# Fitting a minibinder to a Thermoprotei DUF2118 protein

This site on a DUF2118 domain-containing protein from Thermoprotei mixes exposed aromatic rings with charged side chains and open backbone groups. A binder has to cover the rings while finding partners for the polar groups it takes out of water.

Target sequence: MERELRKGFPYIAVSSRCVEDPDRYGKRYCVEDPGENPVVTAGCSSNCSDCYVEVPYEEAEQLIMGSGVIKCGFIIMWEGSDQCLLVREGVAAHNIEIEGYRVYGIVSEGESVTKGDRIAYIVTGKGEVRTVRSSFAGVVAYAAQKPESKPEKLLLIIIGGENVRRARILGTR

Starting binder, 70 residues: FDRPNGESVLVAVLVPDDQPNRYAPMVRLARKSTGRVKWLPFENARAAGFTEAEIAQLREMAEREIAKLN

Predicted complex (target, then binder):
Amino acid sequence: MERELRKGFPYIAVSSRCVEDPDRYGKRYCVEDPGENPVVTAGCSSNCSDCYVEVPYEEAEQLIMGSGVIKCGFIIMWEGSDQCLLVREGVAAHNIEIEGYRVYGIVSEGESVTKGDRIAYIVTGKGEVRTVRSSFAGVVAYAAQKPESKPEKLLLIIIGGENVRRARILGTR
Amino acid sequence: FDRPNGESVLVAVLVPDDQPNRYAPMVRLARKSTGRVKWLPFENARAAGFTEAEIAQLREMAEREIAKLN
């Protein structure tokens, strides 16, 4: 499986059911997930039962993050790649918000972590450099750096690896 | 430095308190069009799509940052 990160930043689509005005947003994707092999298709035909819409990456946080669960299904995509990650609504999630005077993320979307792995460094106002380690094992499903926040913040959402589905995006016309 | 894809790149070098004898060089990507920022450790640069020429430039930047710590 080719892994391509040359453009550096993923983009996200969320289930259109979670968005008040999906017509204002970007491209759509049809997600068919019968349980074993999900199919993601560019565009949503009239017979698509589960249509996802691309939203600005940072806006997705409020749509997908629940209390211990993902409240809205989403797909993570990378420019120049037909590979994506699919996460269903309702799966268990660990939401980790990391704060500091400076925050330096170590892990990115798609990376696996185990307990004790380094996930970020924090520089405190006193100049201390603290290592943040994961209390959870799983896959990083969403990462959002918030450099303009004071204190700086990084949000990580970690999902069990069995709940992160990998698929190809079909039908690019 | 600036990449052809519209991203700017910086390097910071940290000395983590739990590894006081080791440098931890970090790379920052910023996409100018969106203002998005992302950090990654130096060892992940090739996997993140940096070319060998870019990696050499990152190394030089990290060496300069390390010299400032001494």

All structures and binding effects here are computed predictions, not measurements. Each round is compared with the working design, the best so far, and its replacements carry forward only where stated.

## Round 1: V to E at position 37, A to E at 56

Binder V37, in strand 4, rests against target Q145 and P147, while A56 in helix 2 has no lasting contact. In silico, the variant's affinity is on par with the working design's.

E37 keeps P147 but loses Q145, and binder M26 leaves target Y104. Neither contact appears essential here.

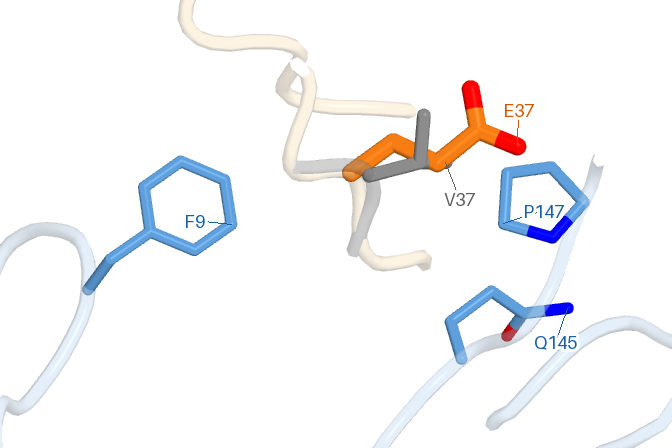
V to E at position 37 (old side chain gray, new orange), with target F9, Q145 and P147 in blue. In every panel, a dashed line is a polar contact in that particular model; the description keeps to bonds found in a majority of the models.

## Round 2: P to G at position 16, Q to V at 19, A to R at 48

Binder loop residue P16 lies against target Y121. Q19 only grazes target R118, as A48 in helix 1 does target L5 and R6. By the model's reckoning, this variant is a far weaker binder.

No reliable bound structure emerges. Glycine may loosen a loop that proline stiffens, but the three effects cannot be separated.

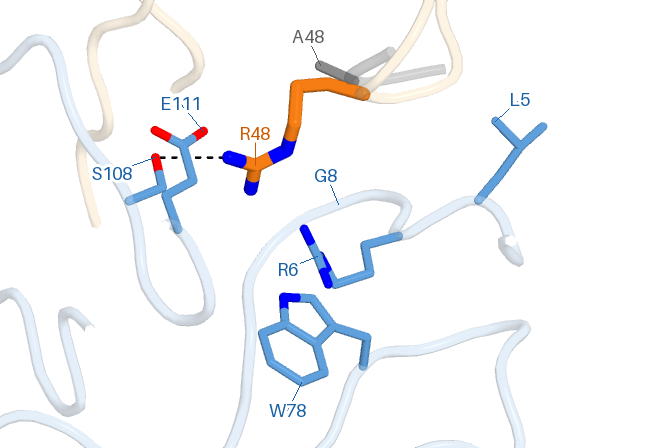
A to R at position 48, with target L5, R6 and E111.

## Round 3: L to M at position 14, V to Y at 15, D to Y at 17

Binder L14, in strand 2, nestles among target Y104, Y121 and V129. In the following loop, V15 brushes V129 and D17 hydrogen-bonds to its backbone. The predicted outcome is a large decline.

The complex is too uncertain to assign contacts. Two added rings might crowd the loop.

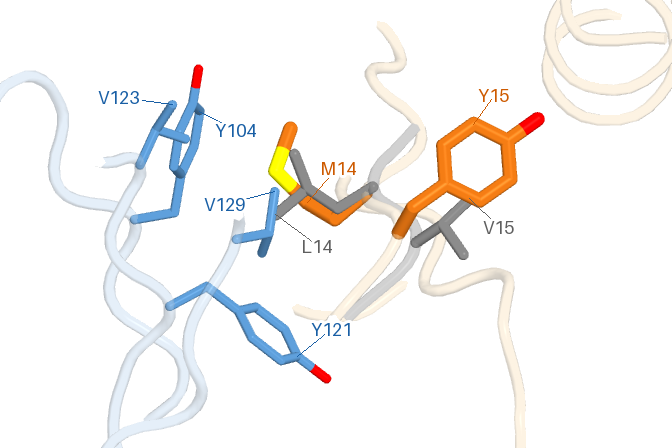
L to M at position 14 and V to Y at 15, with target Y104, Y121 and V129.

## Round 4: A to P at position 24, A to L at 30

In binder strand 3, A24 meets target Y121 and A30 skims target F9. This variant is expected to bind worse.

Both new residues keep those contacts, but the nearby loop changes partners. Binder D17 trades packing and a hydrogen bond with target V129 for a salt bridge to target R130. Proline, which lacks a backbone NH, may disturb the strand and shift the loop.

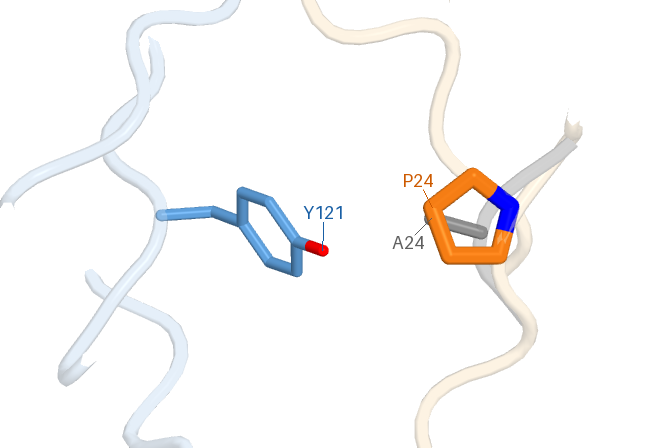
A to P at position 24, with target Y121.

## Round 5: A to R at position 30, V to E at 37, N to D at 44

Binder A30 skims target F9, V37 meets target Q145 and P147, and N44 in helix 1 just reaches target I106 and E111. Per the model, these replacements probably enhance recognition, and all three are kept.

D44 forms a salt bridge with target K7, despite the like charge of E111 nearby. Binder K38 gains hydrogen bonds to the target's K7 backbone and S108, plus a salt bridge to its E109. This network is the likeliest explanation, since R30 and E37 add no contacts, though no replacement is tested alone.

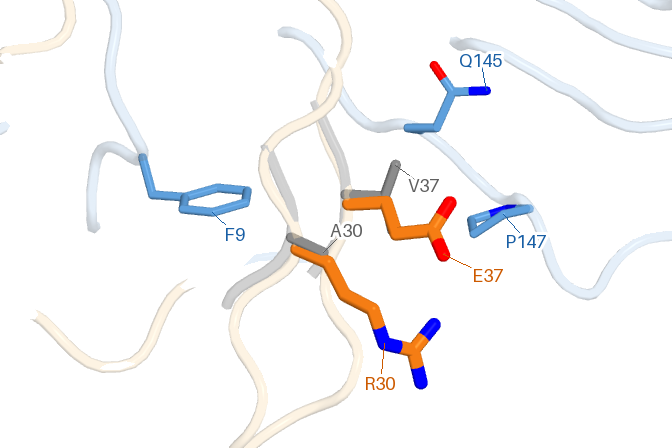
V to E at position 37 and A to R at 30, with target F9, Q145 and P147.

## Round 6: D to E at position 44, A to L at 48, Q to E at 57

Binder D44 and A48 now both contact target K7, while Q57 has no stable target partner. In silico, affinity declines.

E44 loses the salt bridge yet stays near target E111, and L48 only grazes K7. Negative charge alone seems insufficient, and short side chains may fit better here.

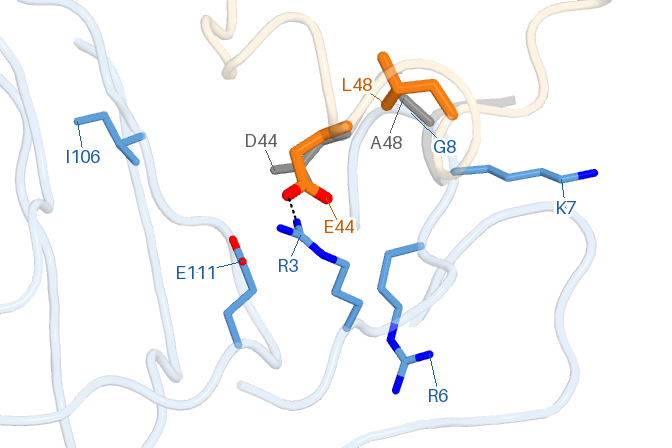
D to E at position 44 and A to L at 48, with target K7 and E111.

## Round 7: P to L at position 16, E to F at 37, D to Q at 44

Binder P16, E37 and D44 contact target Y121, P147 and K7, respectively. The model rates this variant a much weaker binder.

L16 keeps Y121, F37 adds target Q145, and Q44 swaps the salt bridge for hydrogen bonds to target I106 and E111. Binder D17 loses its backbone pairing with target V129, and D18 releases target T131 and R133. The lost polar links plausibly outweigh the gains.

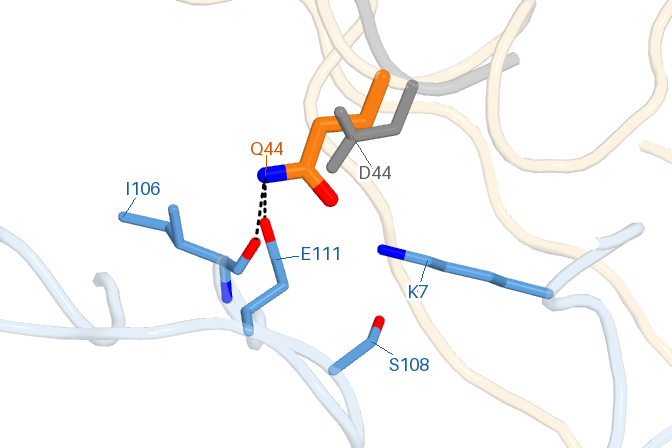
D to Q at position 44, with target K7, I106 and E111.

## Round 8: L to E at position 10, A to R at 67

Neither binder L10 in strand 2 nor A67 in helix 2 touches the target consistently. The computed outcome is an improvement, and both replacements carry forward.

E10 and R67 also stay off the interface, so contacts do not explain the gain.

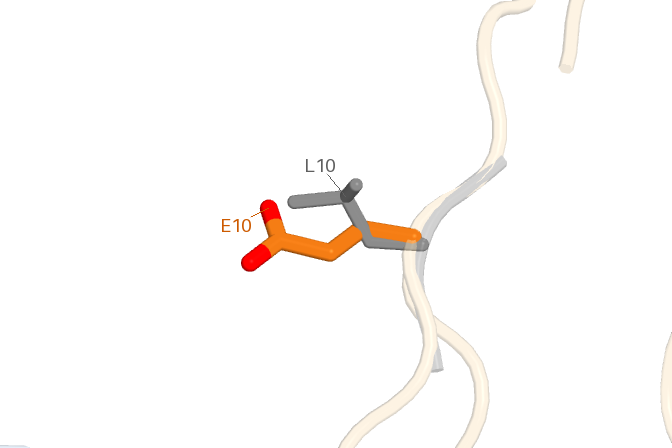
L to E at position 10, with no target residue close enough to draw.

## Round 9: R to G at position 28, D to N at 44

Binder R28 in strand 3 has no lasting target contact, while D44 pairs with target K7. This one is expected to bind far worse.

Neutral N44 loses the salt bridge, binder L40 leaves K7, and binder K38 drops its hydrogen bonds to target K7 and S108. That supports a role for aspartate, although glycine may also destabilize the strand.

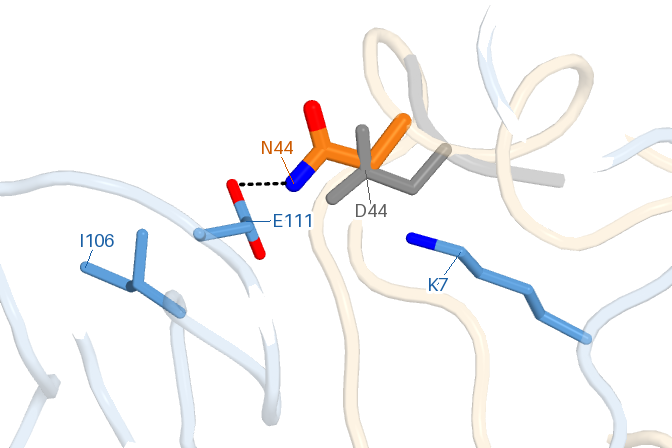
D to N at position 44, with target K7, I106 and E111.

## Round 10: E to V at position 37, L to I at 40

In binder strand 4, E37 leans on target P147 and L40 on target K7. Per the model, recognition is probably unchanged, so the working design stays.

V37 regains target Q145, I40 mostly withdraws from K7, and binder K38 loses its bonds to the target backbone. The changes may offset each other.

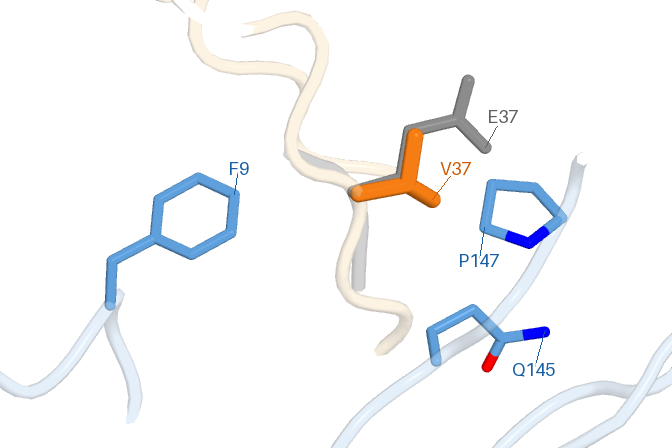
E to V at position 37, with target F9, Q145 and P147.

## Round 11: R to W at position 31, K to T at 38

Binder R31 and K38 both lie against target F9, and K38 also bonds to target K7, G8, S108 and E109. In silico, affinity falls below the working design's.

Both replacements still touch F9, but T38 makes none of the polar links. Threonine presumably lacks the necessary reach and charge, though W31 may contribute to the decline.

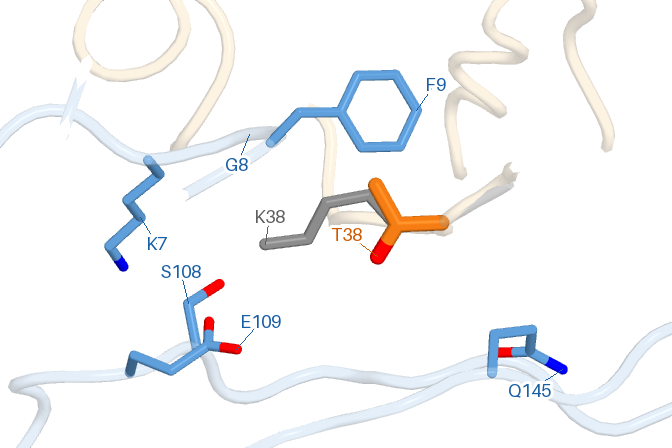
K to T at position 38, with target K7, G8, F9, S108 and E109.

## Round 12: F to M at position 1, A to E at 56

Binder F1 in strand 1 and A56 in helix 2 have no persistent target contacts. By the model's reckoning, the variant is a stronger binder, and it becomes the working design.

Neither new residue engages the target, and binder L40 leaves target K7, so contacts offer no explanation. E56 also appears in round 1, with a different partner and no gain.

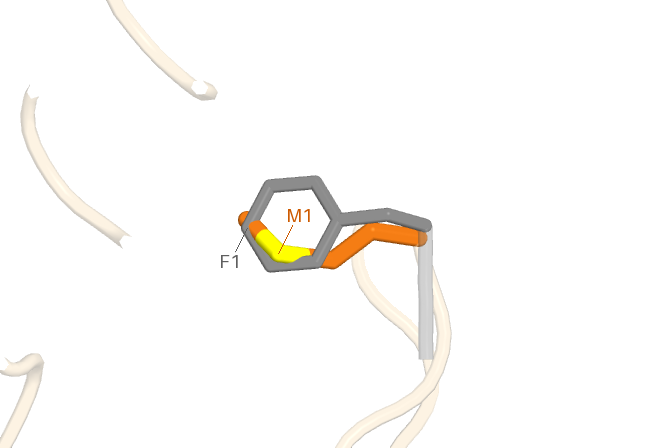
F to M at position 1, with no target residue close enough to draw.

## Round 13: P to R at position 16, R to E at 36, G to A at 49

Binder P16 meets target Y121, and loop residue G49 brushes target L5. R36 in strand 4 now spans target F9, P10, Y57 and E58, forming a salt bridge with the last. The predicted result is a steep decline.

R16 approaches positive target R118, E36 forfeits the salt bridge, and binder D17 loses its hydrogen bonds to target V129. A49 only grazes target K7. Mismatched charge at both 16 and 36 is a likely cause.

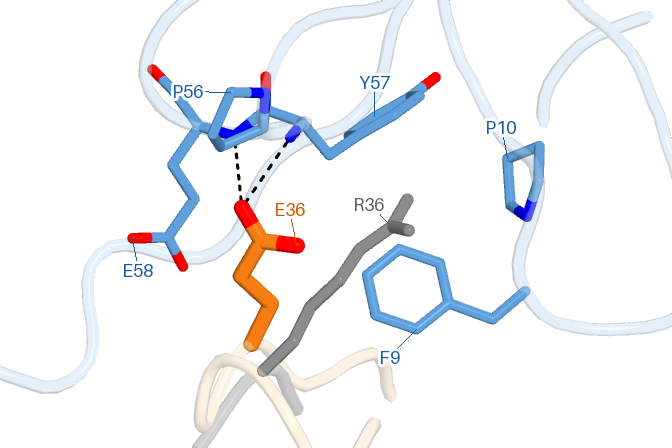
R to E at position 36, with target F9, P10, Y57 and E58.

## Round 14: L to W at position 14, A to W at 48

Binder L14 sits among target Y104, Y121 and V129, and A48 against target K7. Binding is expected to be much worse.

W14 keeps leucine's partners, but binder A24 loses Y121, M26 loses Y104, and D17 shifts toward target R130 and T131. W48 meets target G8 instead of K7. The bulky rings may push neighboring contacts apart.

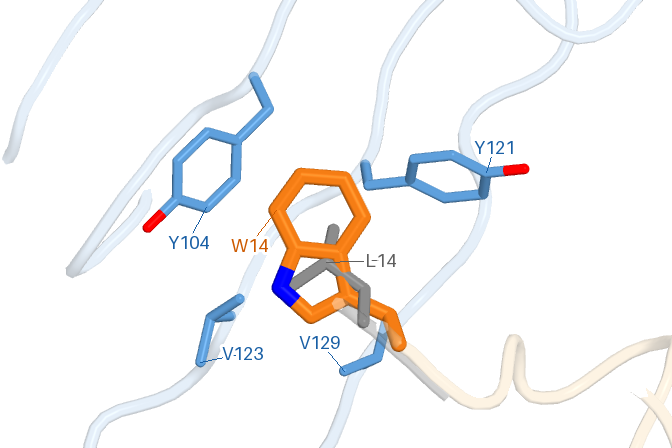
L to W at position 14, with target Y104, Y121 and V129.

## Round 15: L to I at position 29, R to L at 30

In binder strand 3, L29 rests on target F9, which R30 hardly reaches. Per the model, recognition probably stays intact, and neither replacement is kept.

I29 still covers F9, suggesting that either isomer fits, while L30 makes no lasting contact. Binder R31 gains a salt bridge to target E79, perhaps offsetting the bonds that binder K38 loses to the target backbone.

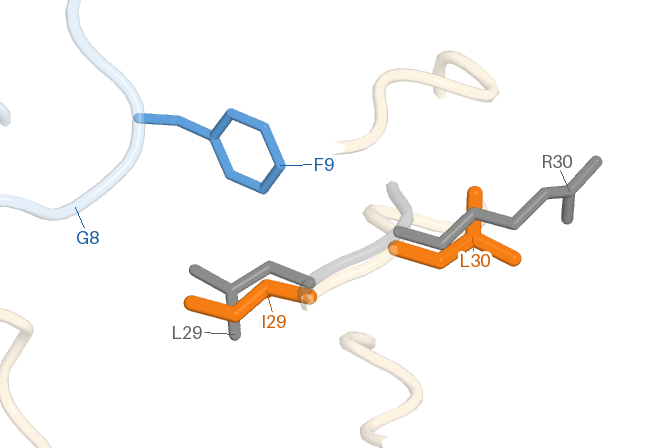
L to I at position 29 and R to L at 30, with target G8 and F9.

## Round 16: L to W at position 14, R to Y at 36

Binder L14 contacts target Y104, Y121 and V129, and R36 contacts target F9, P10, Y57 and E58. In silico, affinity drops sharply.

W14 trades Y121 for target V123, with binder M26 and D17 disturbed as in round 14. The repetition points to tryptophan's bulk. Y36 may add to the loss, since it touches target E58 and P147 but cannot form a salt bridge.

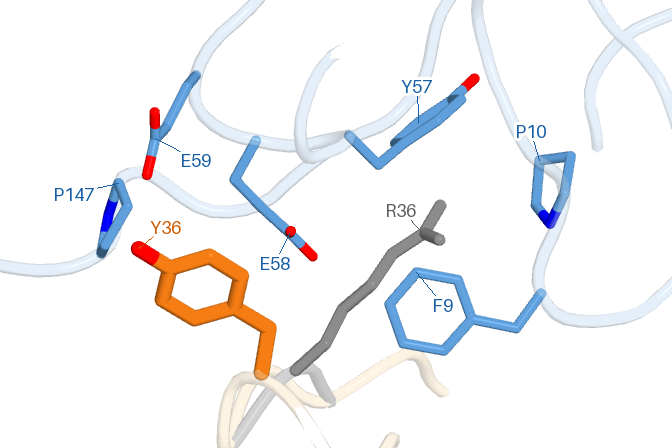
R to Y at position 36, with target F9, E58 and P147.

## Round 17: P to F at position 16, E to T at 37

Binder P16 lies on target Y121 and E37 on target P147. The model makes this variant a far weaker binder.

F16 reaches both Y121 and target V129, while binder D17 loses its hold on V129 and nears negative target E128. T37 makes only glancing contacts. As with leucine and arginine at 16, the backbone pairing disappears, suggesting that proline sets the loop's shape.

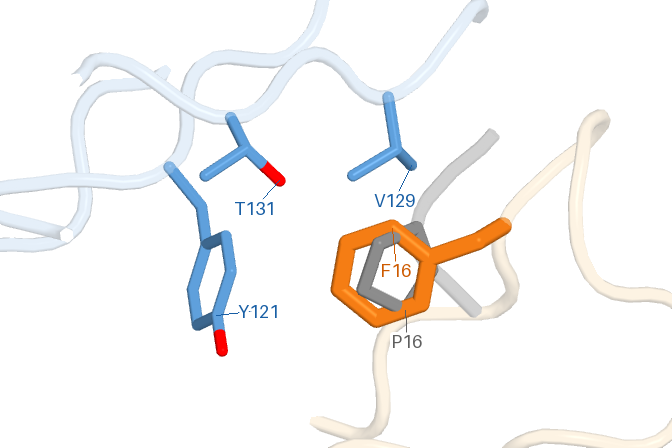
P to F at position 16, with target Y121, V129 and T131.

## The final design

The overall best is the round 12 design, predicted to bind far better than the start, with a confidently modelled interface. Its new residues are M1, E10, R30, E37, D44, E56 and R67.

Final sequence: MDRPNGESVEVAVLVPDDQPNRYAPMVRLRRKSTGREKWLPFEDARAAGFTEAEIEQLREMAEREIRKLN

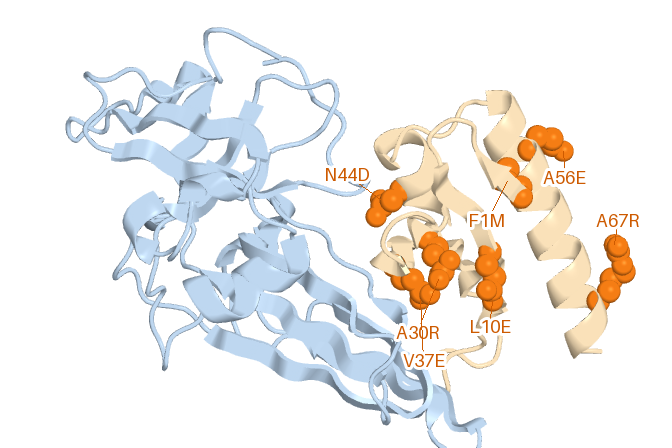
The final complex, with the target pale blue, the binder pale orange and changed side chains as orange spheres.

## What this target wants

The predictions favor moderately sized nonpolar residues against target Y104 and Y121, supplied by binder L14, P16, A24 and M26. Proline at 16 appears to position D17 along target V129, and D18 by target T131 and R133. Binder E7, L29 and R31 cover target F9, while W39 and P41 meet target Y104 and I106.

They also favor matched charges of suitable length: binder R36 for target E58, K38 for target E109, and D44 for target K7, with a small residue at 48. Position 37 accepts valine or glutamate, and 29 leucine or isoleucine.

The predictions argue against replacing P16, adding bulk at 14 or 48, putting proline or glycine into strand 3, or removing those charges. Because the replacements come in groups, each single-position preference remains an inference.